Minibinder variants against a DUF4440 domain-containing protein

The starting design was a helical minibinder of 94 residues, modelled with its fourth helix lying across strands and loops of the target, a DUF4440 domain-containing protein.

Target sequence: MKKIILGLFLAIAGTQWSAAQNSTADQEIIKLSREKWRWMADKNVAVLDSLFDEKSMFVHMGGSWGKQRELETIKSGGIWYKKADIHEVSVKVINNTAILLNRIDLLAVVGGNEVTNPFMVTEIYVKQNGNWKLGVLSFTRLLTPSGR

Starting design: SEKEKLAQELLDQIEALIDEFRQNTGNHEIVKRIVEEMLPLLFELSDKLGLFTEKQQKSLRNMRDFVANKKPTNEQLVMGAMVLEDIVDEVYAQ

Predicted complex (target, then binder):
Amino acid sequence: MKKIILGLFLAIAGTQWSAAQNSTADQEIIKLSREKWRWMADKNVAVLDSLFDEKSMFVHMGGSWGKQRELETIKSGGIWYKKADIHEVSVKVINNTAILLNRIDLLAVVGGNEVTNPFMVTEIYVKQNGNWKLGVLSFTRLLTPSGR
Amino acid sequence: SEKEKLAQELLDQIEALIDEFRQNTGNHEIVKRIVEEMLPLLFELSDKLGLFTEKQQKSLRNMRDFVANKKPTNEQLVMGAMVLEDIVDEVYAQ
Repeated sequence: MKKIILGLFLAIAGTQWSAAQNSTADQEIIKLSREKWRWMADKNVAVLDSLFDEKSMFVHMGGSWGKQRELETIKSGGIWYKKADIHEVSVKVINNTAILLNRIDLLAVVGGNEVTNPFMVTEIYVKQNGNWKLGVLSFTRLLTPSGR
Repeated sequence: SEKEKLAQELLDQIEALIDEFRQNTGNHEIVKRIVEEMLPLLFELSDKLGLFTEKQQKSLRNMRDFVANKKPTNEQLVMGAMVLEDIVDEVYAQ
């Protein structure tokens, strides 16, 4: 009788602690991702240089590349990430790694033309020396129904 | 009418190119060809049939100039195809 009661108490306490930790880290990452989209729209490469890990990888429909080429693309406006309209966000924190998915409509400018596309964007952050650094930004274009 | 028949023939070709783009987004040679083939068809719709607004016509000219004069990267060509797709979708919504 007493051993069964003790087992139930530990299970309840464990659930409560886990939920609290995820909520705090989740909020920090959600805020950082929102700021990252704003900094990309503002072409603030100085702040983005400090956010992007030196080994960061950027996955686009036309190829993948590293930190320096992404910063150059943002700085020049070769692809201008003008506005990310964020509809859904989810975060999972696994030790020092945070995986954020955000479903967005991205207003971009290329060749002087605006274009809006739906993406699921994967962002991977790694905590280093007390700071979250972006390790991966990956765009997956969402398919639209073919019923025009 | 003659204009309606021409419009439908051009739109059928454009839609086939859009469908091919959607199935081949990662094939950069195919995407480049699609953009290059779609642009003259869209200009024919614009010039002969008046289907596009002034804003859309400016976007088509910007894209033609970009493709012809700026040596777009593969990512810029993929996004360029999406610009053209968006213009076509706007015609259907008008």

On binder helix 4, E75 sat against target H60, G62, W65 and I79, while V78, M79, M82 and V83 covered a largely hydrophobic surface that included target M61, I79, V110 and V115. Helix 3 met the target from V110 to N113, and binder E85 and D89 paired with target R141 and R148. All structures and binding outcomes here were predicted by computer, and none was measured. Each variant was made from, and compared with, the best design so far, called the reference.

The first mutation, E75→L, replaced a glutamate that also hydrogen-bonded to the backbone of target M61 and G62. In the prediction it appeared to compromise binding, and the starting design remained the reference. The variant could not be placed reliably on the target, so a poor fit of branched, nonpolar leucine is only a possible explanation.

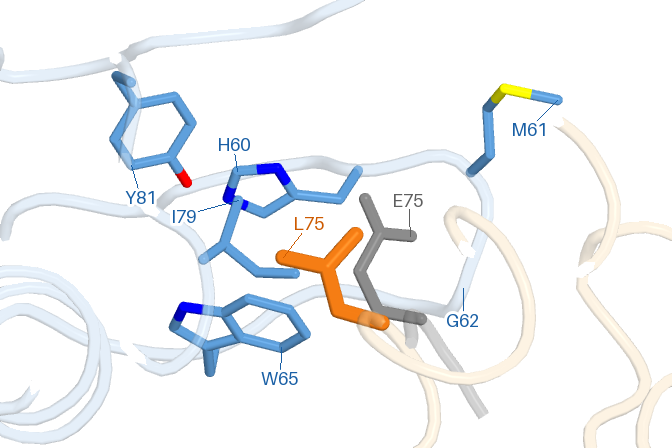
Binder E75→L near target H60, M61, G62, W65 and I79, with the old side chain gray, the new one orange and target residues blue. Each close-up shows one of several predicted models, with close polar atoms joined by dashes; the description keeps to bonds found in a majority of the models.

G26→Q added a side chain at a binder loop position that had no consistent contact with the target. When it was introduced, predicted binding improved greatly, and the variant became the reference. Q26 rested against target G62, and binder T25 and N74 gained hydrogen bonds to the backbone of target M61 and G62, respectively, while E75 lost its bond to M61. Glutamine probably added contact surface and steadied a loop that glycine had left flexible.

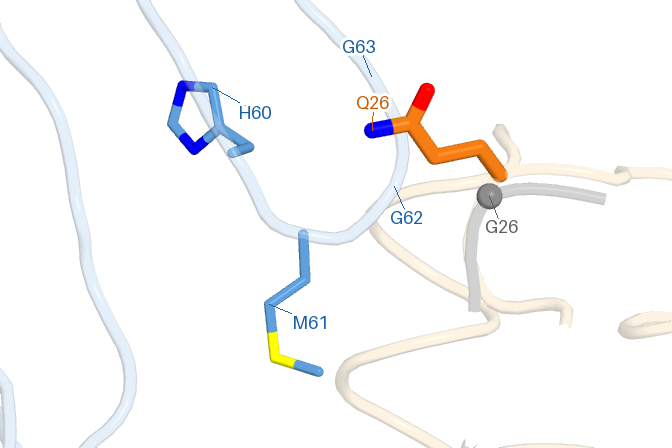
Binder G26→Q beside target H60 to G63, with the old binder superimposed on the new pose.

F66→Q, on helix 3, removed an aromatic ring that lay against target V110 and G111. Under this mutation the modelled interface became much weaker, and F66 was kept. No dependable bound structure emerged, but a flexible polar amide is probably a poor substitute for a broad hydrophobic ring over valine and glycine.

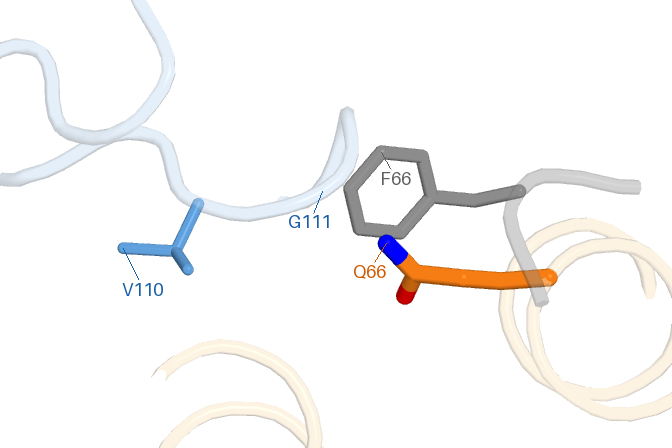
Binder F66→Q with target V110 and G111.

Q76→V changed a helix 4 residue that hydrogen-bonded to the backbone of target G78 and touched G78, I79 and V110. This binder was predicted to hold the target far more loosely and was set aside. Valine still met target G78 and I79 but lost the hydrogen bond and the V110 contact, and binder F66 also came away from V110. The site seemed to need glutamine's reach, its polar tip, or both.

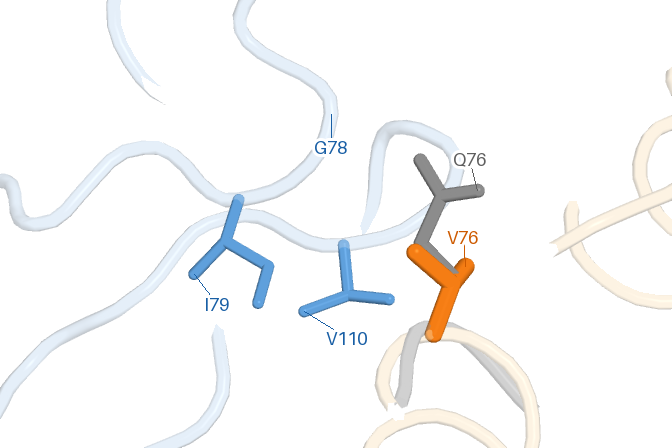
Binder Q76→V with target G78, I79 and V110.

E75→D shortened the acid that, in the reference, touched target H60, W65 and I79 and bonded to the G62 backbone. The variant was computed to engage the target less strongly than the reference did and was dropped. Aspartate kept those contacts, while binder Q26 exchanged its contact with target G62 for a hydrogen bond to the M61 backbone. The contacts did not readily explain the decline.

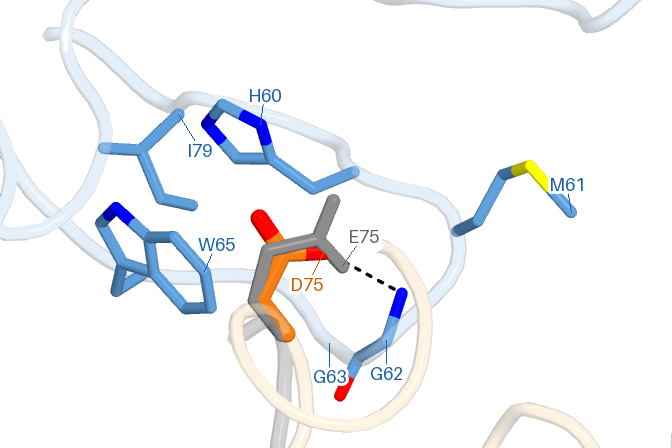
Binder E75→D among target H60, G62, W65 and I79.

E75→Y put an aromatic ring in place of the same glutamate, beside target H60, W65 and I79. The calculation indicated that it severely compromised binding, so the reference stood. With no trustworthy placement to inspect, the cause remained uncertain, though tyrosine may have been too bulky for the site.

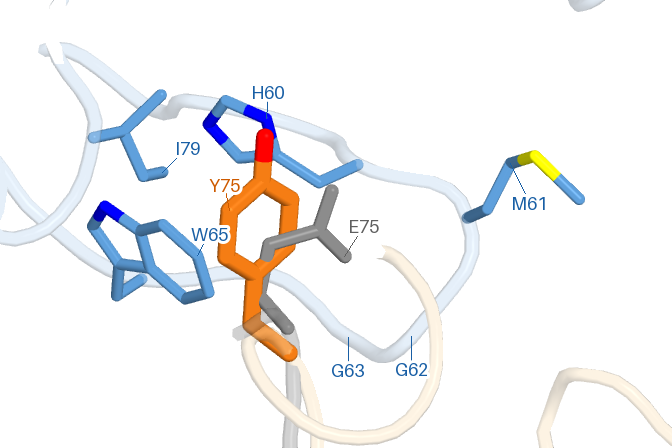
Binder E75→Y among target H60, G62, W65 and I79.

S59→Q lengthened a helix 3 residue that hydrogen-bonded through its own backbone to target N113. With the mutation in place, predicted binding improved, and this variant became the reference, carrying Q26 and Q59. The backbone bond persisted, and the glutamine now also lay against N113. That added contact plausibly accounted for the gain.

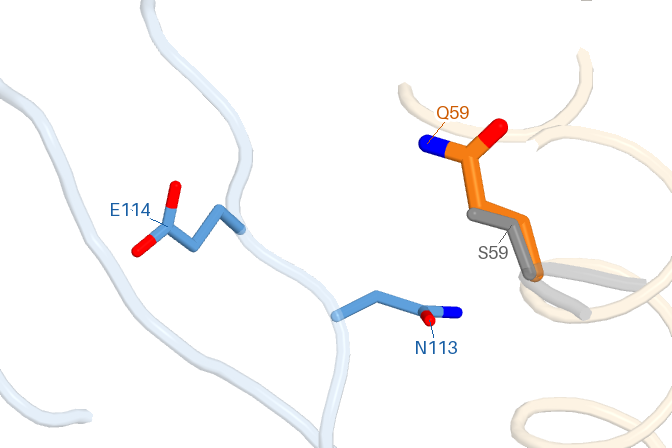
Binder S59→Q with target N113 and E114.

D86→S removed a helix 4 charge that only grazed target V115. The modelled interface became neither stronger nor weaker, and D86 stayed. Serine made no lasting contact, although binder T25 came to rest on target M61. Position 86 was probably too peripheral for this change to matter.

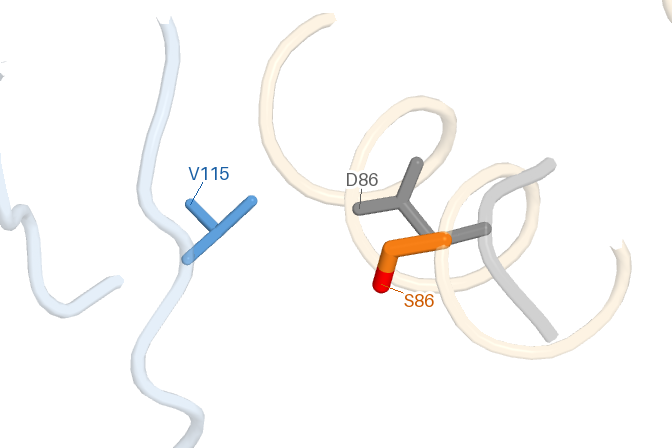
Binder D86→S with target V115.

E75→F exchanged the glutamate lying against target H60, W65 and I79 and bonded to G62 for a nonpolar ring. The resulting binder was expected to bind far more loosely and was not kept. Phenylalanine touched H60, W65 and I79 without the hydrogen bond. Binder Q26 gained a bond to the target M61 backbone, but binder M79 lost contact with target I79. The ring may have crowded the site and disturbed the neighbouring packing.

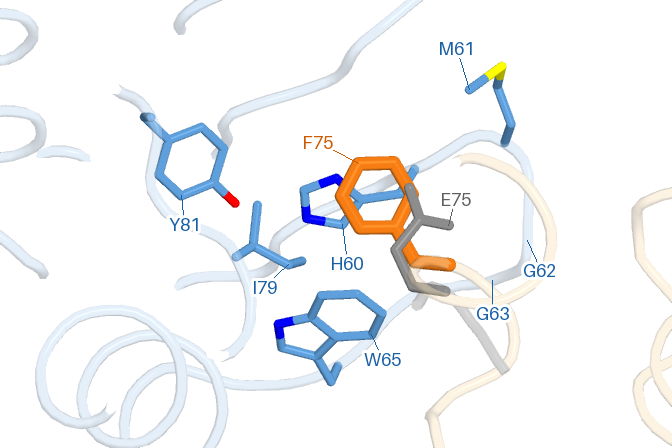
Binder E75→F among target H60, G62, W65, I79 and Y81.

N62→S shortened a helix 3 residue that both touched and hydrogen-bonded to target N113. As modelled, the variant engaged the target much less strongly than the reference did, and N62 was retained. Serine still bonded to N113 and added a bond to the target G111 backbone, while binder M63 and T25 gained contacts with target N113 and M61, respectively. However, position 62 no longer packed against N113, and binder Q59 lost its backbone bond to it. The original fit around N113 was probably worth more than the new contacts.

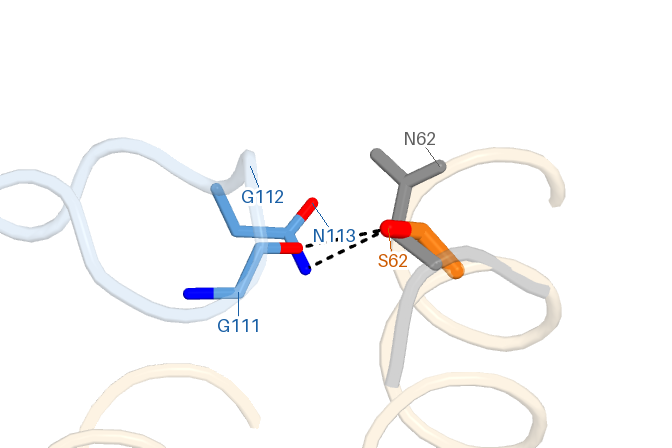
Binder N62→S with target G111, G112 and N113.

M79→I placed a branched side chain on helix 4 where methionine contacted target I79 and V110. In the prediction it appeared to be neutral, and the reference kept methionine. The new isoleucine reached the same target residues, and binder Q26 gained a hydrogen bond to the target M61 backbone. Either hydrophobic side chain seemed able to cover this patch.

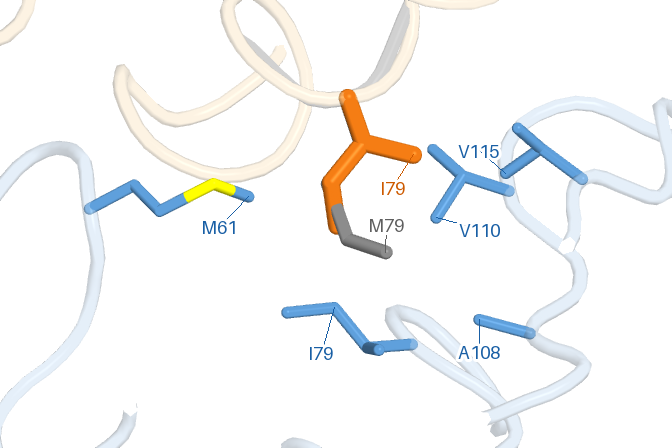
Binder M79→I with target M61, I79, V110 and V115.

E75→P introduced a compact, rigid residue near the start of helix 4, replacing the glutamate that met target H60, W65, I79 and the G62 backbone. Predicted binding held steady, and the reference was unchanged. Proline nestled against target H60, G62, G63 and W65. Binder T73 gained contact with W65, and binder T25 lost its bond to the target M61 backbone. Proline is often comfortable in a helix's first turn, and its tolerance here suggested that fit mattered more than glutamate's charge or hydrogen bond.

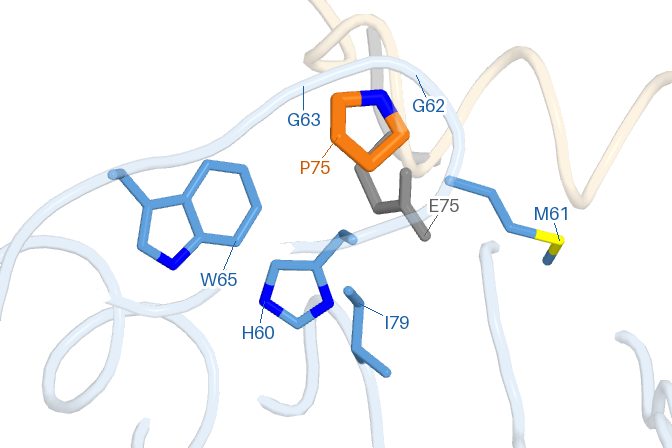
Binder E75→P among target H60, G62, G63 and W65.

E75→R lengthened the side chain facing target H60, G62, W65 and I79 and reversed its charge. Under it the computed interface became much weaker, and E75 stayed. Arginine touched H60, W65 and I79, but neither it nor binder N74 bonded to the target G62 backbone. Binder H28 did so instead, and binder T25 met target M61. As with the aromatic rings, a large side chain may have forced a poorer fit.

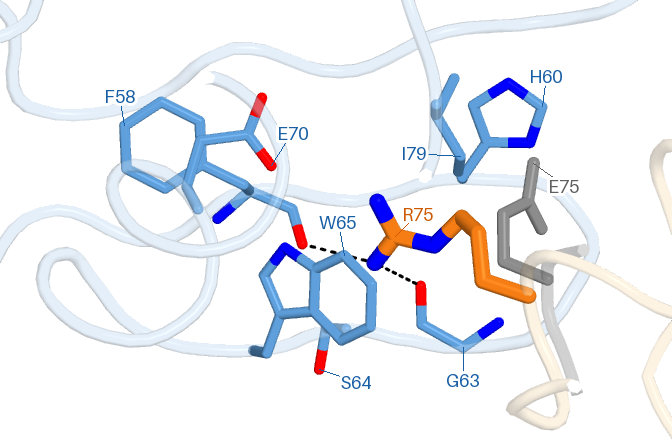
Binder E75→R among target H60, W65, E70 and I79.

T73→D put an acid in the binder loop just before helix 4, where threonine made only glancing contact with target R69. This binder was predicted to bind more tightly and became the reference. D73 formed a salt bridge with R69. Elsewhere, binder E15 gained a salt bridge with target R148, binder R22 leaned on R148, and binder Q26 bonded to the target M61 backbone. Charge pairing with R69 was the most direct explanation, though the other contacts may have helped.

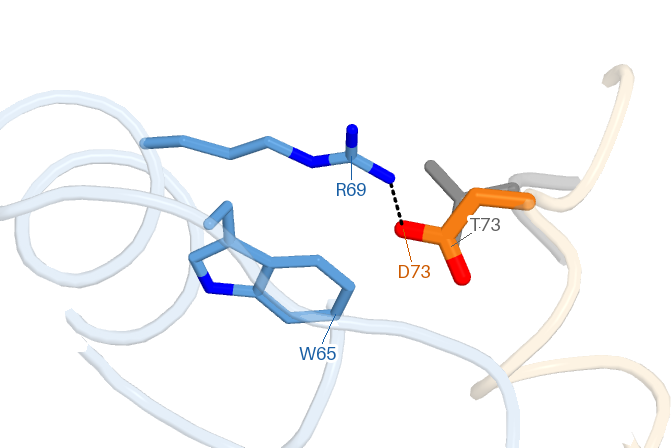
Binder T73→D with target W65 and R69.

N74→D placed another acid next door, replacing an asparagine that touched target G62 and hydrogen-bonded to its backbone. The variant was predicted to engage the target less strongly than the reference did and was not carried forward. D74 still touched G62 and formed a salt bridge with target R69, and binder E85 paired with target R141. But the bond to G62 disappeared, along with the links from binder E15, Q26 and M79 to target R148, M61 and V115, respectively. Aspartate lacks asparagine's hydrogen-bond donor, and the new charge pairs apparently did not make up the losses.

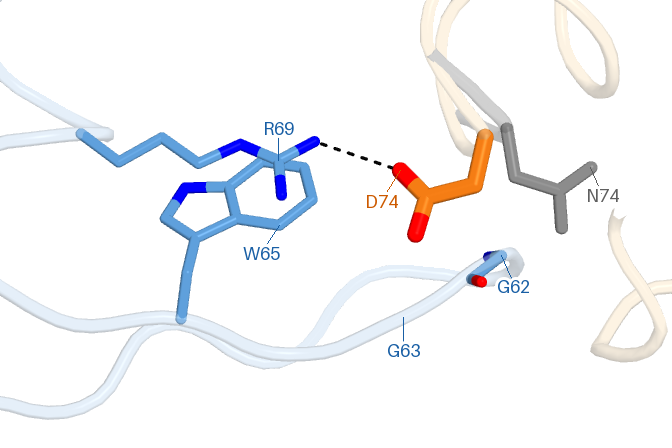
Binder N74→D with target G62, G63, W65 and R69.

The best design overall combined G26→Q, S59→Q and T73→D. Its interface was modelled with confidence, and its predicted binding was far better than that of the starting design.

Final design: SEKEKLAQELLDQIEALIDEFRQNTQNHEIVKRIVEEMLPLLFELSDKLGLFTEKQQKQLRNMRDFVANKKPDNEQLVMGAMVLEDIVDEVYAQ

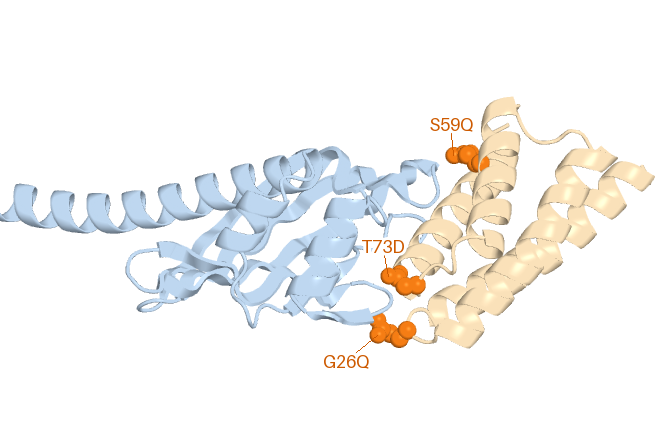
The whole final complex, with the target pale blue, the binder pale orange and side chains that differ from the start as orange spheres.

For this target, the predictions favored a hydrophobic centre surrounded by well-placed polar groups. Binder V78, M79, M82 and V83 covered target M61, I79, V110 and V115. Of these only position 79 was varied, and it accepted methionine or isoleucine. Beside them, the predictions favored phenylalanine at 66 over target V110 and G111, and amide side chains along the target's loops: Q26 and N74 at target M61 and G62, Q76 at target G78, and Q59 and N62 at target N113. An acid at binder position 73 suited target R69, while position 86 seemed to matter little.

Binder position 75 was selective, with glutamate and proline faring alike, leucine and aspartate worse, and bulky phenylalanine, tyrosine and arginine far worse. The predictions also argued against shortening N62 or Q76, replacing F66 with a polar side chain, or trading the hydrogen bond from N74 to the target backbone for another salt bridge.